# Mutating a minibinder against a putative ester cyclase from Rhodobacterales

Target sequence: MSKRHLVERWFTAIWENNNAAVLAELLHPSVRESNTLDGMPNPHDDFPVLVEAVHRLIGRFSVDILHHMEDGDWTSTFFVLRSDVHGSEQNVSADGIVMMRFIDNQIAELRSRFDAFTFFEQLGQLPEEAMPACLAGQRLTWA

Starting minibinder: GEEEREHFRIVAELLLAPYQELIELALREGRPKIAANVRLAKDTFYENMSRAFERYIARQRRRRRRR

The two are predicted to dock like this:
């Protein structure tokens, strides 16, 4: 199975379909993850929690691959997470990048960055223009 | 104004630093193609910030000039 197919299966099975049972097939026993400053202590248990949280926030979503690159045992995938249900009043489109290192067709290292600011702004959980206001030096307060 | 642009440059650089860390990791692993793809994502994020900032600044200047 190609690394491209493994990445597609990661997005489709784990994320879009919320199918945690597939994690045992995709994750190498030595897997390490760093999505945030502290990382993920137990990826096998922690990914289902994160995926479920995203589904609770936006419902059904898709992940579109914008640019996929493979070099040796590493991949990088530039993607867009979209909650674009036709006729939906709540549309989300936010970019991310994920780097994966593979051992024996299993993910052994996962590093990612995701535009959470845009994500939460589009959900209506931040004031409009919150990002550019902060970039300009403005302090935001809750009403 | 000039103060807002200086603040933008400082904060944007800080927000881009995590992407730069990934680029440096890819290069340490001898994977320049991976680094180039991460750089594409970094540059896209910067463009998004820059566009949002410029629109915000232009709107603020119009609000200050409102009559």
């Amino acid at each position: 199975m190609s690394k491209r197919h493994l990445v597609e299966r990661w997005f489709t099975a784990i994320w879009e379909n919320n199918n945690a049972a597939v994690l045992a097939e995709l994750l190498h026993p030595s897997v390490r993850e760093s999505n945030t400053l502290d990382g993920m202590p137990n990826p096998h248990d922690d990914f289902p929690v994160l995926v479920e949280a995203v589904h609770r926030l936006i419902g059904r979503f898709s992940v579109d691959i914008l640019h996929h690159m493979e070099d040796g045992d590493w991949t990088s995938t530039f993607f867009v997470l979209r909650s674009d249900v036709h006729g939906s009043e709540q549309n989300v489109s936010a970019d991310g990048i994920v780097m994966m290192r593979f051992i024996d067709n299993q993910i052994a290292e996962l590093r990612s960055r995701f535009d959470a600011f845009t994500f939460f702004e589009q959900l209506g959980q931040l004031p409009e223009e919150a990002m550019p206001a902060c970039l300009a030096g403005q302090r935001l307060t809750w009403a | 104004g000039e103060e807002e642009r200086e603040h933008f440059r400082i904060v944007a650089e800080l927000l881009l630093a995590p992407y730069q860390e990934l680029i440096e990791l890819a290069l340490r692993e001898g994977r320049p193609k991976i680094a180039a793809n991460v750089r594409l994502a970094k540059d896209t994020f910067y463009e998004n910030m820059s566009r949002a900032f410029e629109r915000y600044i232009a709107r603020q200047r119009r609000r200050r000039r409102r009559r």

All structures and effects on binding described here are computed, not measured.

## 1. Tyr19Glu, Glu29Asp, Gly30Leu and Leu40Met

With Tyr19Glu, Glu29Asp, Gly30Leu and Leu40Met together, computed binding drops sharply, and the starting design remains the parent. In the binder's first helix, Glu19 forms a salt bridge with target Arg113 but gives up the tyrosine's packing on target Ile97, while the shorter Asp29 hardly reaches target Trp74. Leu30 in the loop only grazes the target, and Met40 keeps the leucine's partners. Lost packing may outweigh the new charge pair, though no mutation is isolated.

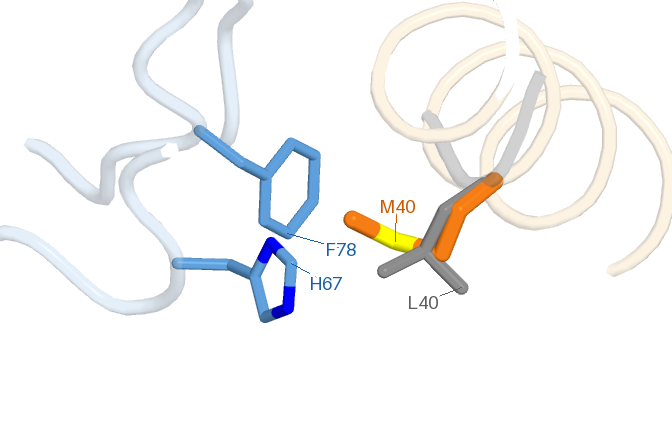
Leu40Met beside target His67 and Phe78, with the old side chain in gray, the new one in orange and target residues in blue. In every panel, a dashed line is a polar contact in that particular model; the description keeps to bonds found in a majority of the models.

## 2. Ala52Ser

Ala52Ser leaves predicted binding essentially unchanged and is not kept. The alanine, in the binder's second helix, rests on target Pro132, whereas serine only brushes it. That small contact seems to contribute little.

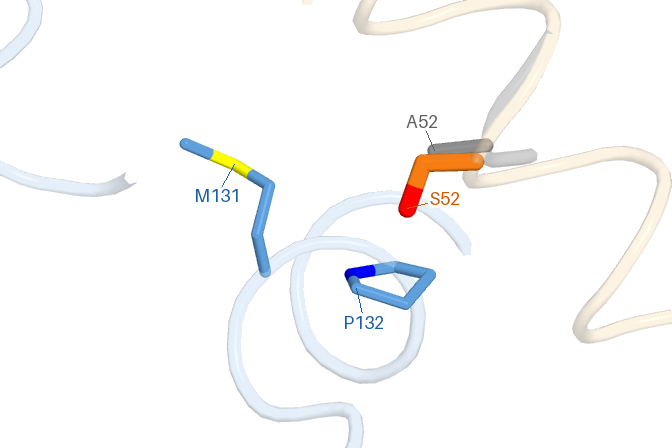
Ala52Ser with target Met131 and Pro132.

## 3. Glu4Met, Tyr19Phe, Arg31Met and Ile34Glu

The combination of Glu4Met, Tyr19Phe, Arg31Met and Ile34Glu is computed to be strongly unfavorable and is discarded. No reliable bound arrangement emerges, so only the parent's contacts can guide us. There, binder Ile34 nestles among target Met69, Trp74, Met99 and neighboring strand residues. A carboxylate in that largely nonpolar site, close to target Glu70 and Asp71, is my main suspect, although the other mutations may contribute.

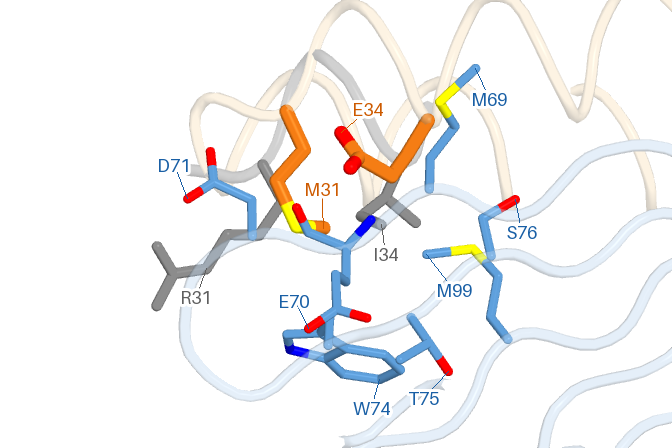
Ile34Glu and Arg31Met with target Met69, Asp71, Trp74, Met99 and their neighbors.

## 4. Arg31Tyr

Arg31Tyr is predicted to impair binding, so the parent stands. Tyrosine in the binder's loop still lies against target Asp71 and Trp74 but cannot make the arginine's salt bridge to target Asp73. Binder Leu25 and Glu29 also lose their packing on target Met99 and Trp74, respectively. The rigid ring may be disturbing its neighbors, which could matter more than the missing charge.

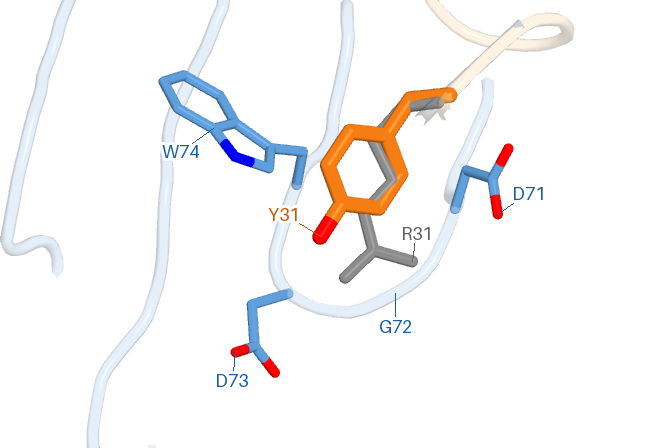
Arg31Tyr with target Asp71, Gly72, Asp73 and Trp74.

## 5. Asn48Lys

The modelled interface improves with Asn48Lys, and this variant becomes the parent. Asparagine, midway along the binder's second helix, scarcely reaches target Asp95. Lysine is longer and positively charged, and it forms a salt bridge with target Asp115, which probably explains the gain. Farther along the helix, binder Tyr56 picks up a contact with target Gln138.

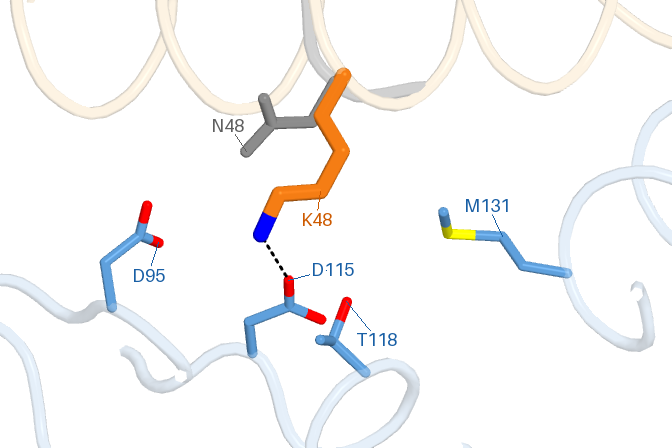
Asn48Lys with target Asp95, Asp115, Thr118 and Met131.

## 6. Glu4Lys, Pro18Ile, Val38Ile and Ala52Glu

Introducing Glu4Lys, Pro18Ile, Val38Ile and Ala52Glu is predicted to impair binding severely, and none is retained. The first three keep their packing partners, with Ile38 still against target Ile97 and Met99. Glu52, however, brings a negative charge near target Glu121, and binder Lys48 trades its bridge to target Asp115 for a hydrogen bond to target Thr118. Repulsion and the lost bridge are plausible causes, but cannot be separated from the other changes.

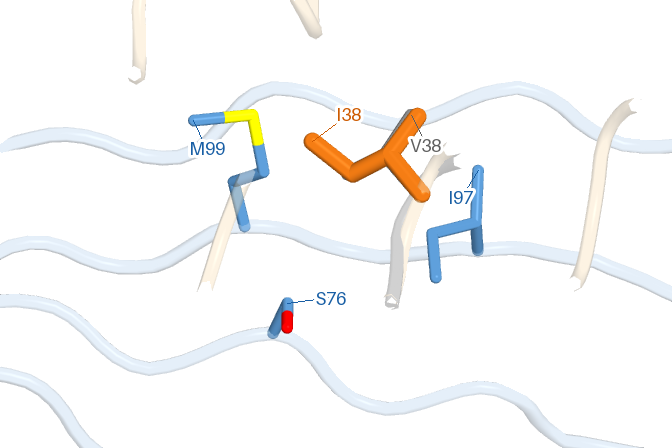
Val38Ile with target Ser76, Ile97 and Met99.

## 7. Leu22Val, Pro32Ala, Ala41Met and Met49Leu

Computed binding goes down steeply with Leu22Val, Pro32Ala, Ala41Met and Met49Leu, and the parent is kept. The variant has no dependable docked structure. In the parent, Leu22 covers target Met99 and Arg111, Ala41 fits against target Phe78 and Ile97, and Met49 meets target Met131 and Leu135. Valine may leave a gap, or methionine may crowd a site suited to alanine.

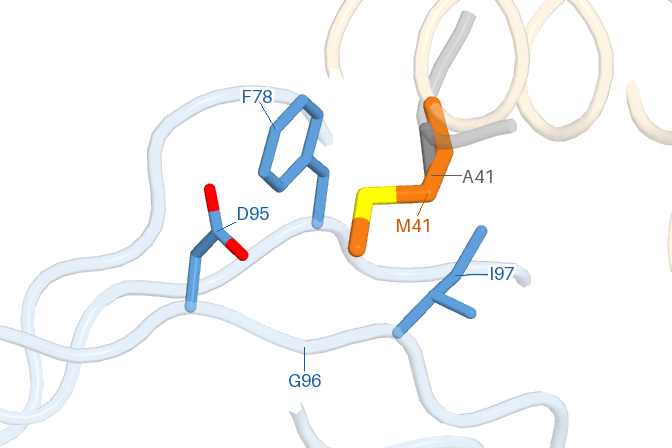
Ala41Met with target Phe78, Asp95, Gly96 and Ile97.

## 8. His7Asn

His7Asn is computed to be neutral, and histidine stays. Early in the binder's first helix, it hydrogen bonds to the backbone of target Leu135 and Gly137. Asparagine bonds instead to the backbone of target Cys134 and Leu135 and preserves the local packing, so either polar side chain appears adequate.

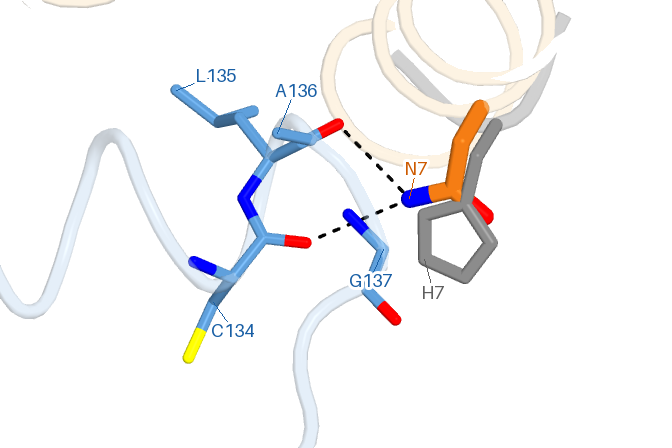
His7Asn with target Cys134, Leu135, Ala136 and Gly137.

## 9. Ala26Ser

With Ala26Ser, the modelled interface deteriorates and the mutation is dropped. Both residues make only glancing contact with target Met99, yet binder Arg31 loses a salt bridge to target Asp71 and binder Val38 leaves target Ile97. Serine is a poorer helix former and may subtly shift the binder, but its own contacts do not explain the result.

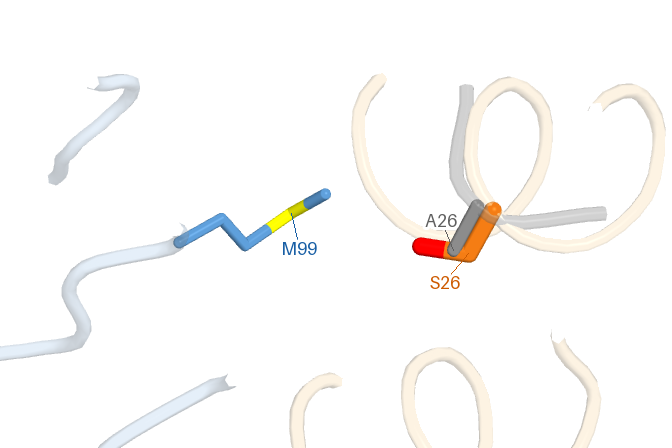
Ala26Ser beside target Met99.

## 10. Glu29Met

Glu29Met lowers computed binding, leaving the parent in place. At the end of the binder's first helix, methionine packs on target Trp74 just as glutamate does, while binder Leu25 loses touch with target Met99. Extra hydrophobicity seems to buy nothing here, perhaps because this edge of the interface suits a polar tip.

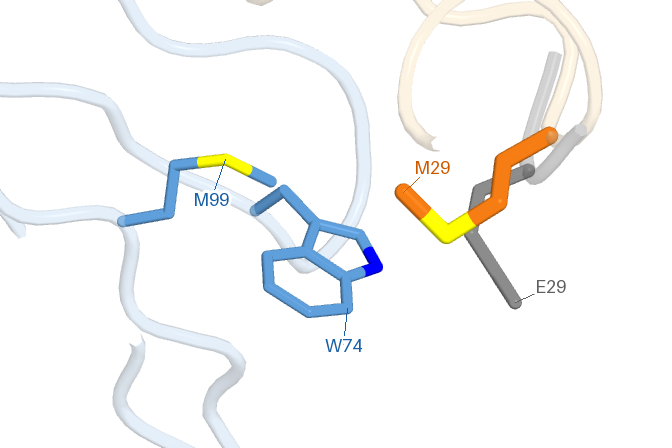
Glu29Met with target Trp74 and Met99.

## 11. Arg31Lys

Predicted binding holds steady with Arg31Lys, which is not adopted. Lysine keeps the packing on target Asp71 and Trp74 but loses the arginine's salt bridges to target Asp71 and Asp73 and its hydrogen bond to the Asp71 backbone. These polar contacts thus look dispensable, which makes shape the likelier problem with tyrosine here.

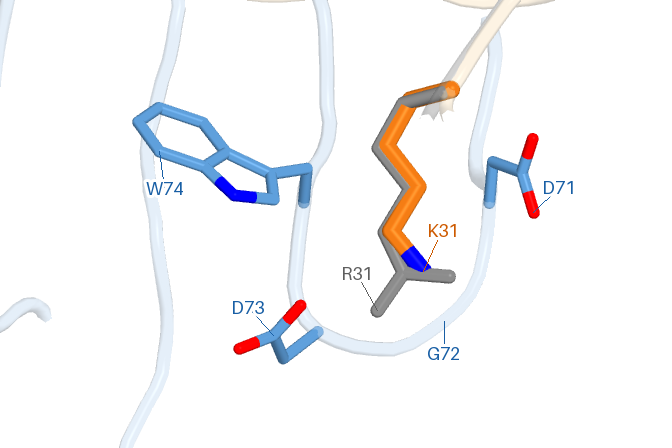
Arg31Lys with target Asp71, Gly72, Asp73 and Trp74.

## 12. Arg31Tyr, Val38Ile, Leu40Phe and Tyr56Phe

Under Arg31Tyr, Val38Ile, Leu40Phe and Tyr56Phe, the modelled interface deteriorates badly, and the set is rejected. Phe40 and Phe56 retain their predecessors' partners, but Ile38 loses target Ile97. Tyr31 again comes with lost packing by binder Leu25 and Glu29. Since it is computed to be unfavorable alone, it probably accounts for part of the decline.

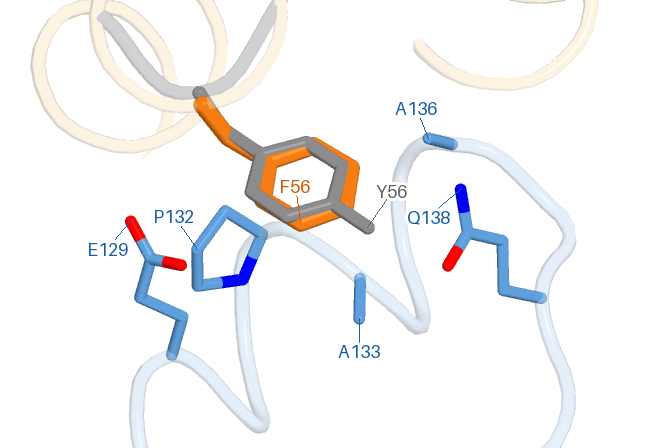
Tyr56Phe with target Glu129, Pro132, Ala133, Ala136 and Gln138.

## 13. Leu22Pro

Leu22Pro is computed to be highly unfavorable and goes no further. Leucine packs against target Met99 and Arg111, whereas proline merely skims target Met99 and Asn35. Binder Val38 also loses target Ile97. Proline lacks a backbone NH and probably distorts the first helix, so the cost may reflect both shape and lost packing.

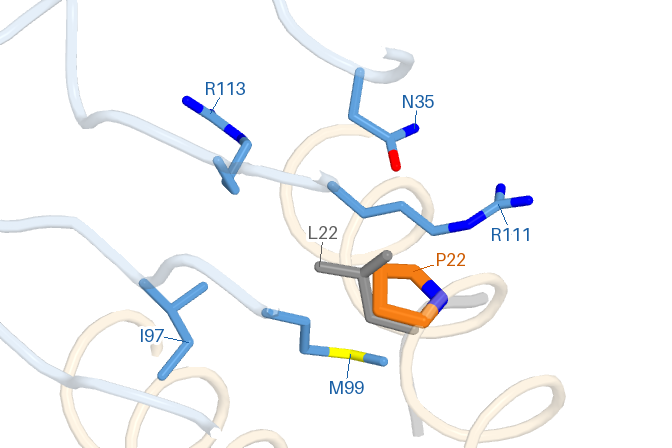
Leu22Pro with target Asn35, Ile97, Met99, Arg111 and Arg113.

## 14. Arg31Ala, Ile34Val, Leu40Phe and Arg65Ala

Together, Arg31Ala, Ile34Val, Leu40Phe and Arg65Ala are predicted to improve binding, and all pass into the new parent. Ala31 gives up the arginine's polar contacts and touches only target Asp71. Val34 loses target Met69 but keeps the rest of its pocket and gains hydrogen bonds involving backbone atoms with target Asp71 and Ser76. Phe40 lies on target His67 and Phe78, and position 65 makes no lasting contact.

Binder Ala26 now packs on target Met99, and binder Lys33 gains a hydrogen bond to target Asp71. Smaller side chains around the loop may let the binder settle closer, though no single mutation can take the credit.

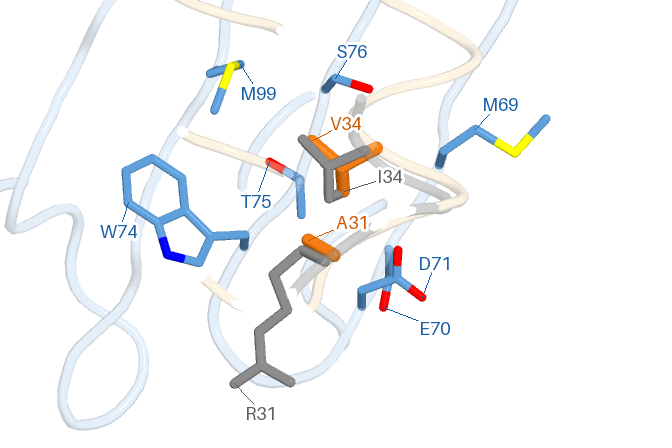
Ile34Val and Arg31Ala with target Met69, Asp71, Trp74, Ser76, Met99 and their neighbors.

## 15. Leu25Ile

Leu25Ile makes no appreciable difference to computed binding, and leucine is retained. In the binder's first helix, leucine spans target Trp74, Met99 and Arg111, while isoleucine keeps only Arg111. The lost packing seems cheap, which cautions against blaming earlier declines on Leu25 alone.

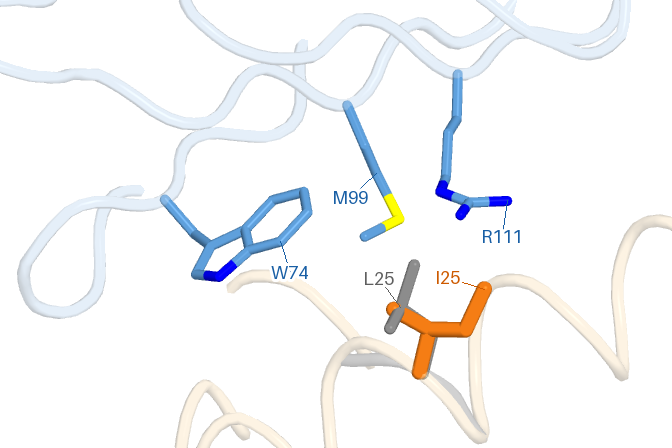
Leu25Ile with target Trp74, Met99 and Arg111.

## 16. Val34Phe

Computed binding plunges with Val34Phe, so the parent is unchanged. Valine, near the start of the binder's second helix, is enclosed by target Trp74, Thr75, Ser76, Met99 and their neighbors. With phenylalanine, no convincing complex is predicted. The pocket takes isoleucine or valine but is probably too tight for an aromatic ring.

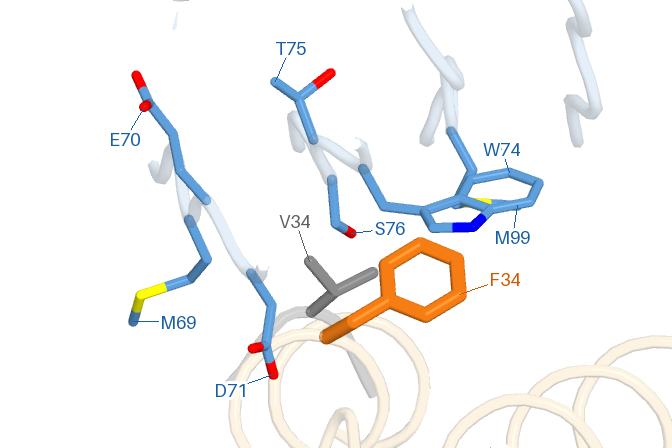
Val34Phe with target Trp74, Thr75, Ser76, Met99 and their neighbors.

## 17. Phe8Leu, Glu29Met, Gly30Thr and Phe40Tyr

The variant carrying Phe8Leu, Glu29Met, Gly30Thr and Phe40Tyr is computed to be unfavorable and is set aside. Leu8 still packs on target Leu135 but loses the backbone hydrogen bond to it. Met29 gives up the hydrogen bond that glutamate makes to target Trp74 in this parent, consistent with its earlier predicted cost. Thr30 and Tyr40 change their contacts little.

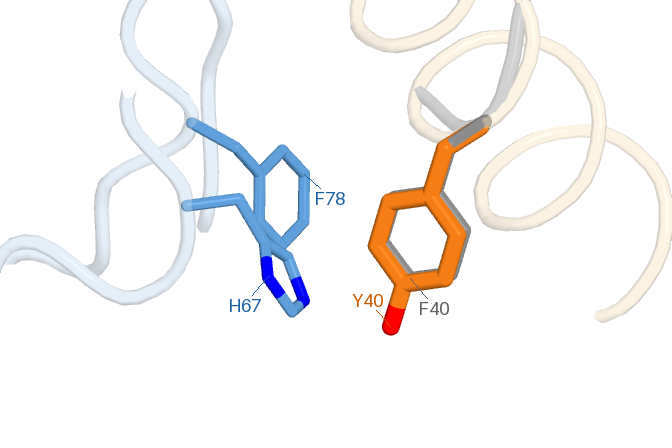
Phe40Tyr with target His67 and Phe78.

## 18. Glu29Leu, Pro32Lys, Asn37Ser and Lys48His

Combining Glu29Leu, Pro32Lys, Asn37Ser and Lys48His is predicted to impair binding greatly, and the parent stays. Leu29 cannot hydrogen bond to target Trp74. Ser37 still bonds to target His67 and Ser76 but loses the asparagine's packing and its bonds to their backbone. His48 reaches target Thr118 and Met131, forfeiting the parent's salt bridges to target Asp95 and Asp115. A new hydrogen bond from Lys32 to target Asp71 apparently cannot offset these losses.

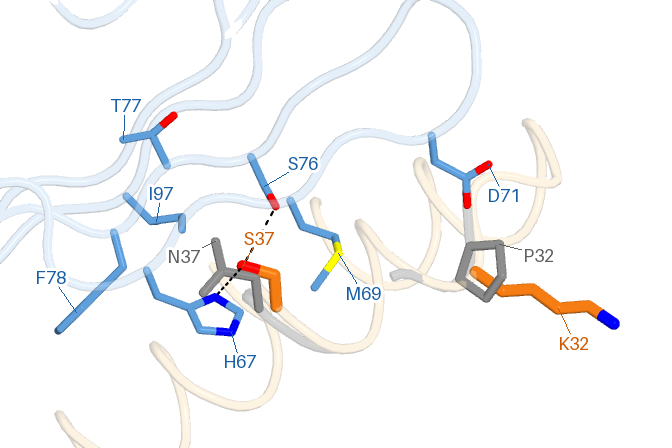
Asn37Ser and Pro32Lys with target His67, Met69, Asp71, Ser76 and their neighbors.

## 19. Glu4Asn, Val34Ser, Ala41Gly and Arg63Pro

With Glu4Asn, Val34Ser, Ala41Gly and Arg63Pro, computed binding falls heavily, and the variant is not kept. Its placement on the target is uncertain. Serine would underfill the pocket of binder Val34, and glycine would remove the methyl group that meets target Phe78 and Ile97. Glycine and proline could also destabilize the second helix, so the cause remains open.

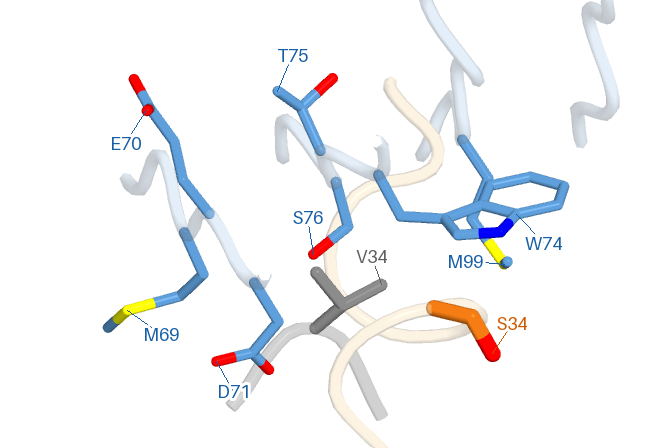
Val34Ser, with the variant laid onto the parent's pose, beside target Trp74, Ser76, Met99 and their neighbors.

## The final design

The best design is variant 14, which carries Arg31Ala, Ile34Val, Leu40Phe, Asn48Lys and Arg65Ala. Its interface is modelled with confidence, and its predicted binding is far better than that of the starting design.

Final sequence: GEEEREHFRIVAELLLAPYQELIELALREGAPKVAANVRFAKDTFYEKMSRAFERYIARQRRRRARR

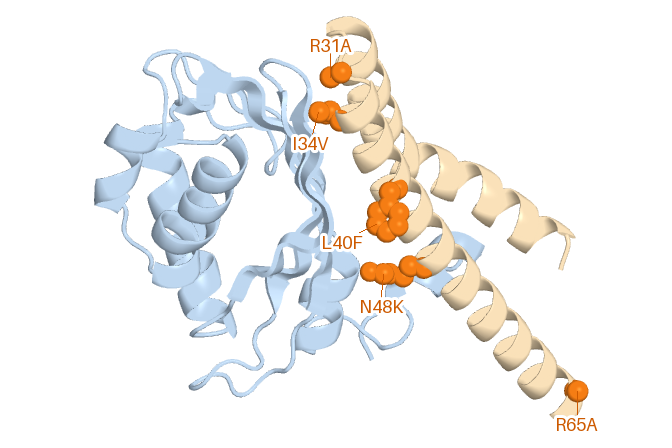
The final complex, with the target in pale blue, the binder in pale orange and side chains that differ from the start as orange spheres.

## What this target wants from a binder

The predictions favor a close fit against the target's strands. Binder position 34 suits a compact, branched hydrophobic residue beside target Trp74 and Met99. Binder Tyr19, Leu22, Val38 and Ala41 extend that packing over target Ile97, Met99 and Phe78, while Phe40 and the hydrogen-bonding Asn37 cover target His67. Most of these were changed only in combinations, so their individual requirements are less certain.

The clearest single predicted gain is lysine at binder position 48, within reach of target Asp95 and Asp115. Glutamate is preferred to methionine at position 29, and alanine to serine at 26. Salt bridges from position 31 appear optional, and position 7 accepts histidine or asparagine. Binder Phe8, Met49, Phe53 and Tyr56 provide hydrophobic contact with the target's helical stretch from Met131 to Ala136, though none was tested alone.

The predictions disfavor phenylalanine at binder position 34, tyrosine at 31 and proline at 22. More tentatively, they argue against a polar or charged residue at 34, an acid at 52 near target Glu121, and anything larger or smaller than alanine at 41.